Researcher: The binder covers a patch of loops, strand and helix on pseudouridylate synthase from Prevotellaceae, where hydrophobic side chains lie beside acidic ones.

The target sequence is: MIDLNDIDIHELLPQQEPFVMVDKLTHFDEKKTCTRFTVRQDNLFVEAGRLDACALAENIAQTCAARLGYVNKYILKRAIQVGFIGAIRGMRVFDTPKVGDVLDTSIEVVEQIMDLTLVNAIVKMGEKTLATAEMKIALAEEVMQ

The starting minibinder, 92 residues long, is: NEELLRRYLGYEQAKERVKRALRIILDIDEYEEVDEEVDALFEEIDEEDEEIQYELVLYAYREAVSAVLNDEDISIEEMMEEARNKLAKLKQ

Here is the predicted structure of the unmutated complex.
Amino acid sequence: MIDLNDIDIHELLPQQEPFVMVDKLTHFDEKKTCTRFTVRQDNLFVEAGRLDACALAENIAQTCAARLGYVNKYILKRAIQVGFIGAIRGMRVFDTPKVGDVLDTSIEVVEQIMDLTLVNAIVKMGEKTLATAEMKIALAEEVMQ
Amino acid sequence: NEELLRRYLGYEQAKERVKRALRIILDIDEYEEVDEEVDALFEEIDEEDEEIQYELVLYAYREAVSAVLNDEDISIEEMMEEARNKLAKLKQ
């Protein structure tokens, strides 16, 4: 078993700062992946002390990318694919966070059909739900390094 | 040379972020067409203009997420025309 505390999230993602929207992988199992992110003042999507609602979509997408990176690196033991492709469906935003808030995001695999994976996503701040969405994850173009 | 490398990495990442933002509202068979349009759009952006790059990323995410939240149906042509108009304003 891999100790998630030992994983640098940047090793799982193709993005680099300032575009990184997840700080830590907090849970992984066969269907579920969770991440944590602290909203910082210098974040691209922060304006007037608040994170733009659109950034919640990116936070969800990067949680999906972190799952793919984990599977490739630790389960399949192959090169991390560059690029993550995902359409969002049924997104709802209930509130937006402020600088200093901590987001806990979870995705759960609902269905896998050929090269598509469907997930349900929830972004929370404590017990408060900030957003929900359904996301389609497609295989990214393979880039070997 | 570290500053130049940092700017190059930012430019390519900004372009990739715009592509990903637009994919929020696309079917998978539309990805290649839109990617080519975004490539063409970014050829008009100086690699040194980080503020323009980041503003386009923010714009693309706001528009794509707004379309999802409001159940808006927007064509690729309309989406790219609006992005070019936004770029023109940012260059002013």

How do they meet?

Modeller: The binder's helix 1 lies along the target's Gln15 to Phe19 loop and Phe84 to Ile88 strand. Helix 3 reaches target Leu44, Phe45, Cys54 and Met91, and the acids Glu47, Asp52 and Glu58. All structures and binding outcomes here are computed, not measured.

Researcher: What happens with Y11M and R20E in helix 1?

Modeller: Binder Tyr11 has no lasting contact, while Arg20 rests against target Phe84. Predicted affinity rises sharply, making this the current lead. Glu20 hydrogen-bonds to target Gln15, but sits near the like-charged Glu58, which loses its salt bridge to binder Arg17. These contacts don't explain so large a gain.

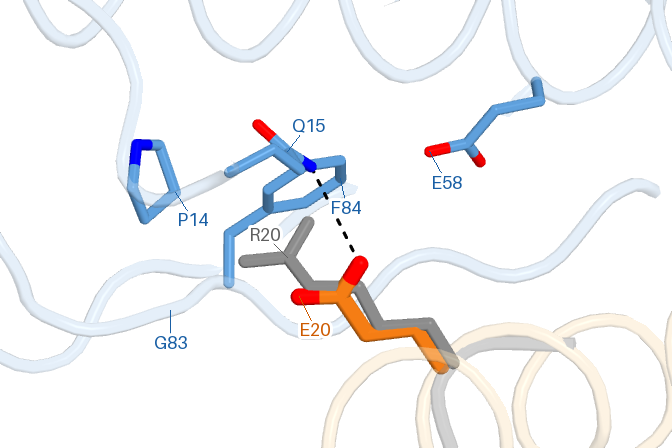
R20E near target Gln15, Glu58 and Phe84, with the old side chain gray, the new one orange and target residues blue. The close-ups each come from a single predicted structure, whose polar contacts are dashed; only those that persist from model to model count as bonds in the text.

Researcher: Building on that, what about Q13L, I24Y and Y54F?

Modeller: Binder Gln13 hydrogen-bonds to the backbone of target Pro14 and Gln16, and Ile24 pairs with target Ile88. Tyr54, in helix 3, covers target Pro18, Phe19 and Leu44. The candidate scores far below the current lead. It has no reliable placement, so the cause is unclear.

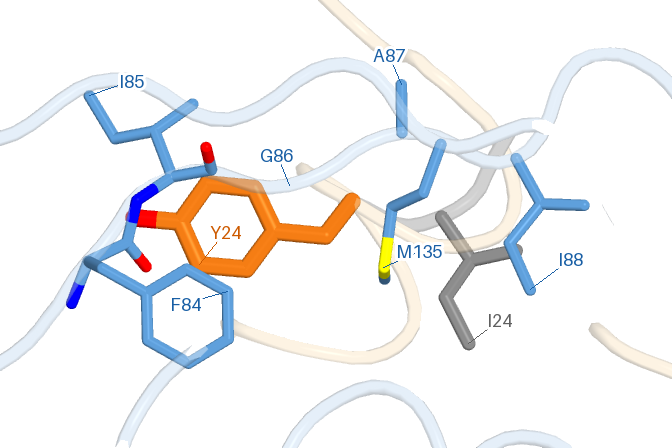
I24Y, overlaid on the earlier pose, beside target Phe84 to Ile88.

Researcher: And Q13L with L69G?

Modeller: Gln13 holds that same loop, and Leu69 in helix 3 touches target Met91 and Val93. Predicted binding is much weaker, with no dependable pose. Glycine removes a hydrophobic side chain and tends to destabilize helices, which may contribute.

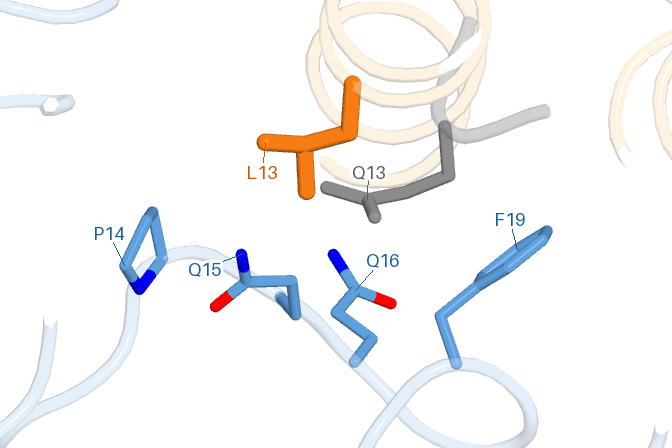
Q13L beside target Pro14, Gln15, Gln16 and Phe19.

Researcher: How do G10A, L58V and R62K fare?

Modeller: Gly10 in helix 1 makes no stable contact. In helix 3, Leu58 meets target Leu44 and Phe45, and Arg62 forms salt bridges with target Glu47 and Asp52. Predicted affinity is higher, and all three changes enter the current lead. Val58 keeps both hydrophobic partners, while Lys62 bridges to Glu47 and leans on Asp52. Ala10 adds no contact but may steady its helix, though the effects can't be separated.

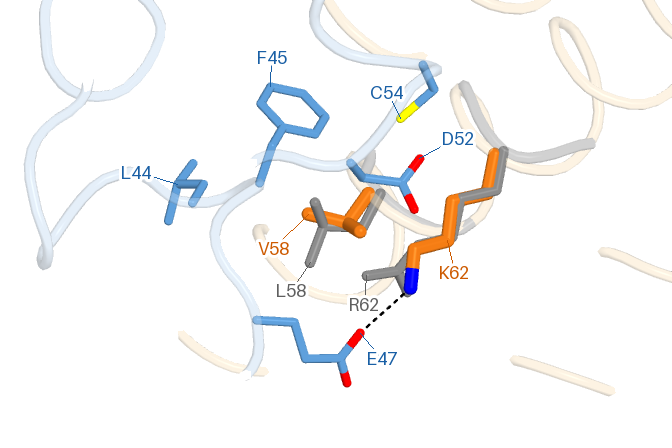
R62K and L58V with target Leu44, Phe45, Glu47 and Asp52.

Researcher: What do Q13K and K62L do?

Modeller: Gln13 now lies against target Gln16 and Phe19, and Lys62 pairs with target Glu47. Predicted affinity falls steeply. No convincing pose emerges, but leucine cannot form a salt bridge, a plausible part of the cost.

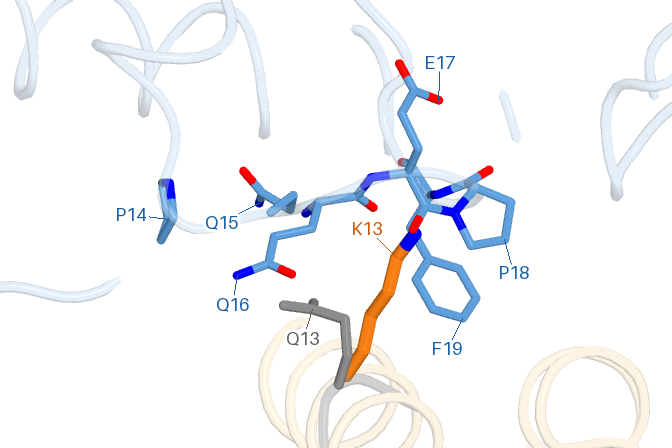
Q13K, overlaid on the earlier pose, along target Pro14 to Phe19.

Researcher: And V58N with K62R?

Modeller: Val58 touches target Leu44 and Phe45, and Lys62 target Glu47 and Asp52. This candidate is predicted to bind worse. Asn58 hydrogen-bonds to Leu44's backbone and Arg62 bridges to both acids, but burying a polar amide in a hydrophobic patch may cost more than those bonds return.

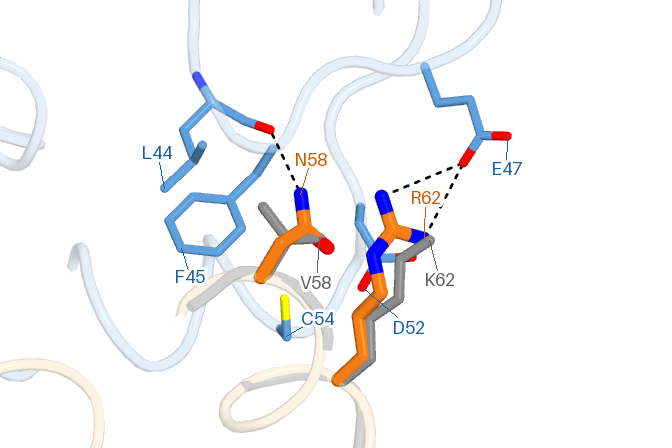
K62R and V58N near target Leu44, Phe45, Glu47 and Asp52.

Researcher: What about Q13D, I28A and Y54K?

Modeller: Gln13 and Tyr54 both meet target Phe19, while Ile28 in helix 2 touches target Phe84. Predicted affinity is lower. Asp13 and Lys54 keep the old partners, but Ala28 loses Phe84. That loss, or the new charges beside hydrophobic residues, could be responsible.

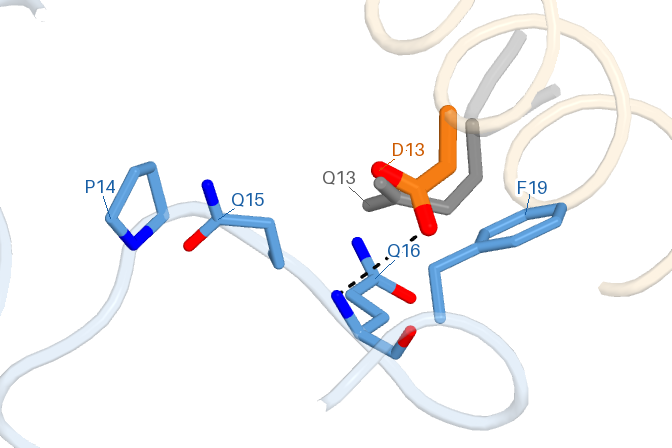
Q13D with target Pro14, Gln15, Gln16 and Phe19.

Researcher: Suppose the changes are A14I, Y61K and V65W?

Modeller: Ala14 in helix 1 grazes target Phe19. In helix 3, Tyr61 contacts target Phe45 and Cys54 and hydrogen-bonds to Glu58, and Val65 also touches Cys54. Predicted binding is far weaker. Lys61 bridges to Glu58 and Trp65 reaches target Ala57 and Ile88, but the binder shifts and sheds contacts elsewhere, perhaps displaced by tryptophan's bulk.

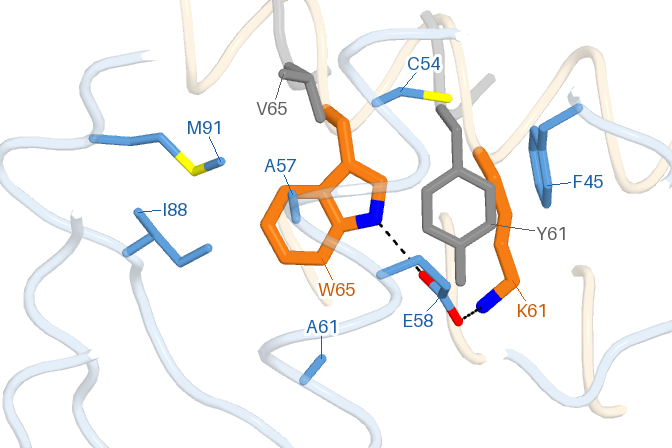
V65W and Y61K among target Phe45, Cys54, Ala57, Glu58 and Ile88.

Researcher: How about Y54F with K62H?

Modeller: Tyr54 covers target Pro18, Phe19 and Leu44, and Lys62 pairs with target Glu47. The candidate scores below the current lead. Phe54 retains that packing, whereas His62 only brushes target Asp52 and Cys54. Histidine is mostly uncharged, so the lost salt bridge seems the likelier cause.

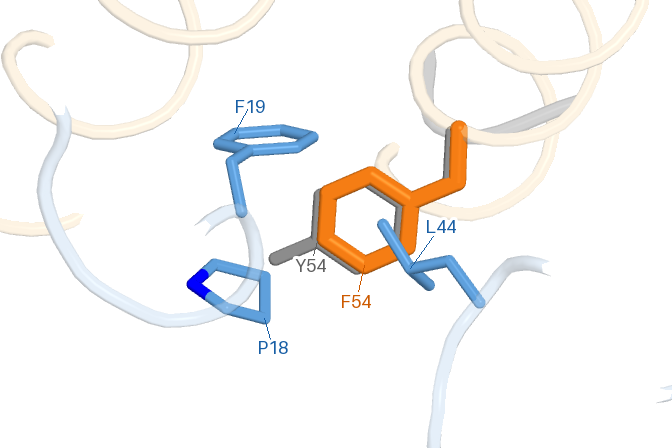
Y54F against target Pro18, Phe19 and Leu44.

Researcher: And A14R with L69T?

Modeller: Ala14 just reaches target Phe19, and Leu69 spans target Met91 and Val93. Predicted affinity falls a long way. Arg14 lies against Phe19, and Thr69 keeps only Met91. Reduced hydrophobic cover may matter, as may crowding from arginine.

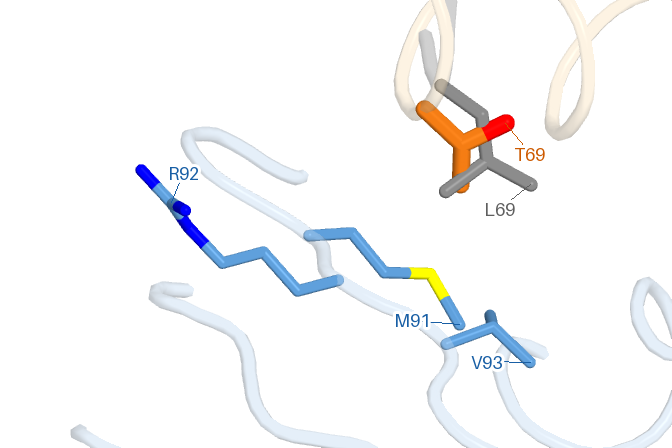
L69T beside target Met91, Arg92 and Val93.

Researcher: What comes of V58F and K62I?

Modeller: Val58 sits on target Leu44 and Phe45, with Lys62 at the neighbouring acids. The candidate is predicted to bind much worse, and its placement is uncertain. Phenylalanine may be too large here, and isoleucine offers the acids no charge.

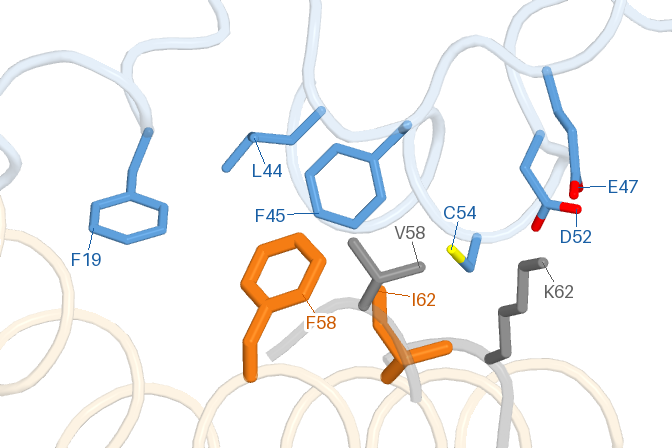
V58F and K62I, overlaid on the earlier pose, near target Leu44, Phe45, Glu47 and Asp52.

Researcher: And Y61M with K62R?

Modeller: Tyr61 hydrogen-bonds to target Glu58, and Lys62 bridges to target Glu47. Predicted affinity is about unchanged, so the current lead stays. Met61 loses the hydrogen bond but keeps tyrosine's packing and adds target Ala57, while Arg62 also bridges to target Asp52. Gains and losses may cancel.

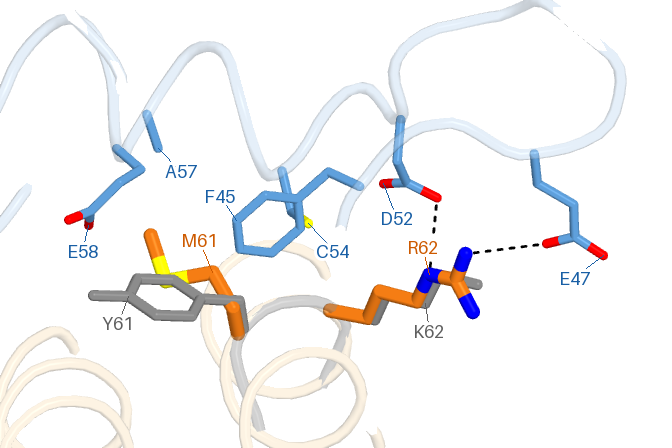
Y61M and K62R with target Phe45, Glu47, Asp52, Ala57 and Glu58.

Researcher: What about Q13L, Y54P and Y61F?

Modeller: Gln13 and Tyr54 contact target Phe19, and Tyr61 target Phe45, Cys54 and Glu58. This scores far below the current lead, without a trustworthy pose. Proline may disrupt helix 3, though the other changes could contribute.

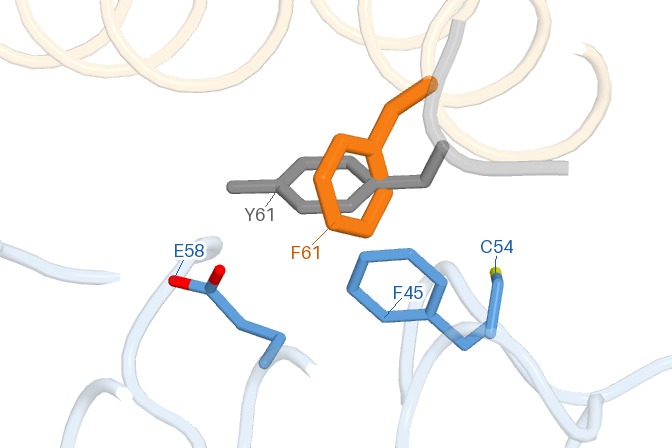
Y61F near target Phe45, Cys54 and Glu58.

Researcher: And Q13L with V65R?

Modeller: Gln13 touches target Gln16 and Phe19, and Val65 target Cys54. Predicted affinity is much lower. The binder adopts a different pose, with Leu13 on target Pro14 and Phe84 and Arg65 bridging to target Asp52. Every candidate with Leu13 so far fares poorly, but none isolates it.

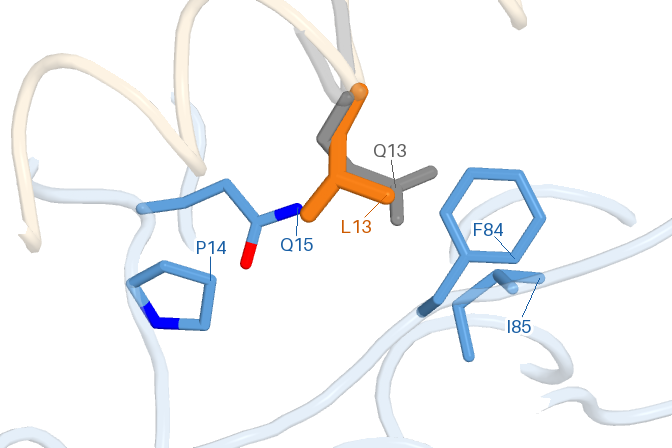
Q13L near target Pro14, Gln15 and Phe84, with the old binder overlaid on the new pose.

Researcher: How do I24T and V68F compare?

Modeller: Ile24 rests on target Ile88, while Val68 in helix 3 skims Ile88 and Met91. Predicted binding is weaker. Thr24 touches target Gly86 and keeps only a backbone hydrogen bond with Ile88, while Phe68 contacts target Ile88, Arg89 and Met91. The ring may not repay isoleucine's lost packing.

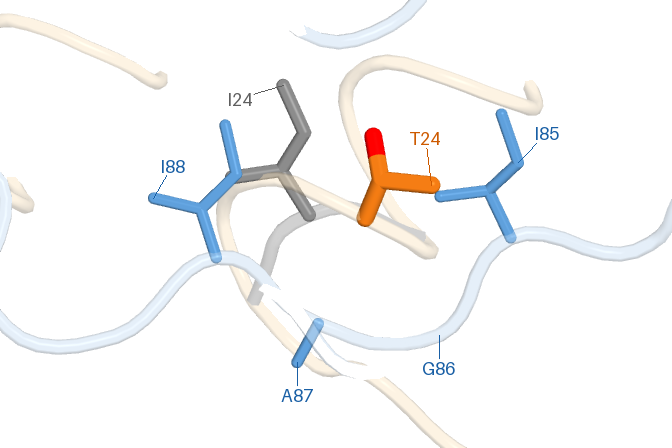
I24T along target Ile85, Gly86, Ala87 and Ile88.

Researcher: What about L9I with Q13I?

Modeller: Leu9 in helix 1 has no regular partner, and Gln13 lies on target Gln16 and Phe19. Predicted affinity rises, and this becomes the current lead. The pose shifts: Ile13 nestles against target Pro14, Gln15 and Val82, binder Ala10 gains target Gln15 and Gln16, and Ile9 grazes target Val143 and Met144. Ile13's branched shape may suit this spot, although either change could contribute.

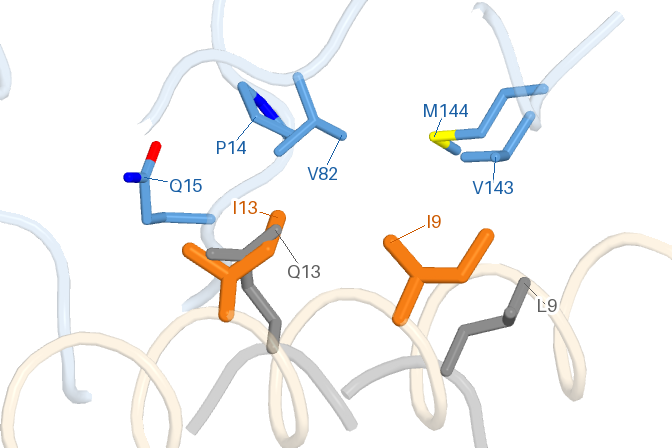
Q13I and L9I near target Pro14, Gln15, Val82, Val143 and Met144, with the old binder overlaid on the new pose.

Researcher: And E20P, Y61H and V65F?

Modeller: Glu20 now touches target Phe84 and hydrogen-bonds to Ile85's backbone. Tyr61 bonds to target Glu58, and Val65 meets target Cys54. Predicted affinity falls sharply. In a shifted pose, Pro20 loses contact, His61 lacks the hydrogen bond, and Phe65 spreads onto target Ala53, Ala57 and Met91. Proline may distort helix 1, and the larger ring may displace helix 3.

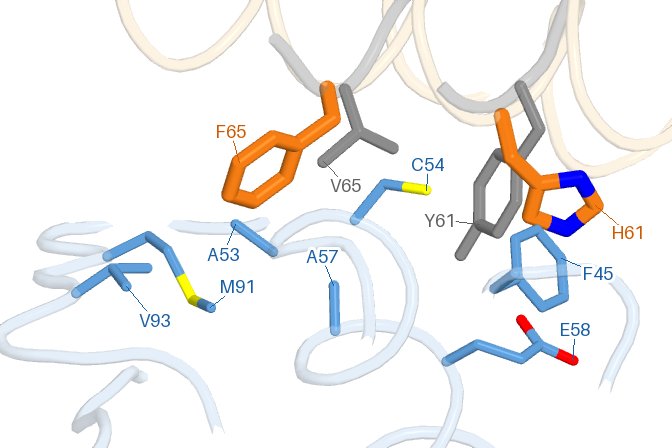
Y61H and V65F among target Phe45, Ala53, Cys54, Glu58 and Met91.

Researcher: Which design comes out best overall?

Modeller: The one carrying L9I, G10A, Y11M, Q13I, R20E, L58V and R62K. It is predicted to bind far better than the start, with a confidently modelled interface.

Its sequence is: NEELLRRYIAMEIAKERVKEALRIILDIDEYEEVDEEVDALFEEIDEEDEEIQYELVVYAYKEAVSAVLNDEDISIEEMMEEARNKLAKLKQ

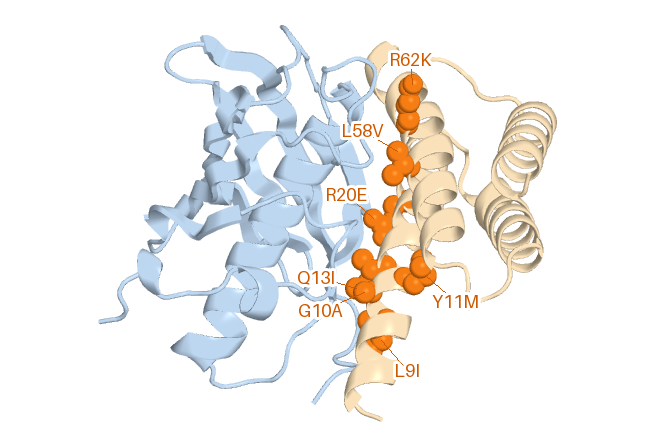
The final complex, with the target pale blue, the binder pale orange and side chains that differ from the start as orange spheres.

Researcher: So what does this target want from a binder?

Modeller: Changes come in groups, so single-position preferences are inferences. In helix 1, the predictions favor small Ala10 and Ala14 with branched Ile13 against the target's Pro14 to Phe19 loop. Arg17 pairs with target Glu58, while Glu20 and hydrophobic Ile24 follow the strand.

In helix 3, they favor aromatic Tyr54 over target Phe19, compact Val58 and Val65, and Leu69 across target Met91 and Val93. Position 62 suits lysine or arginine facing the acids, and position 61 suits tyrosine, with methionine tolerated alongside Arg62.

They disfavor candidates with proline or added glycine in these helices, bulky residues at 58 or 65, no positive charge at 62, or polar replacements at 24, 58 or 69.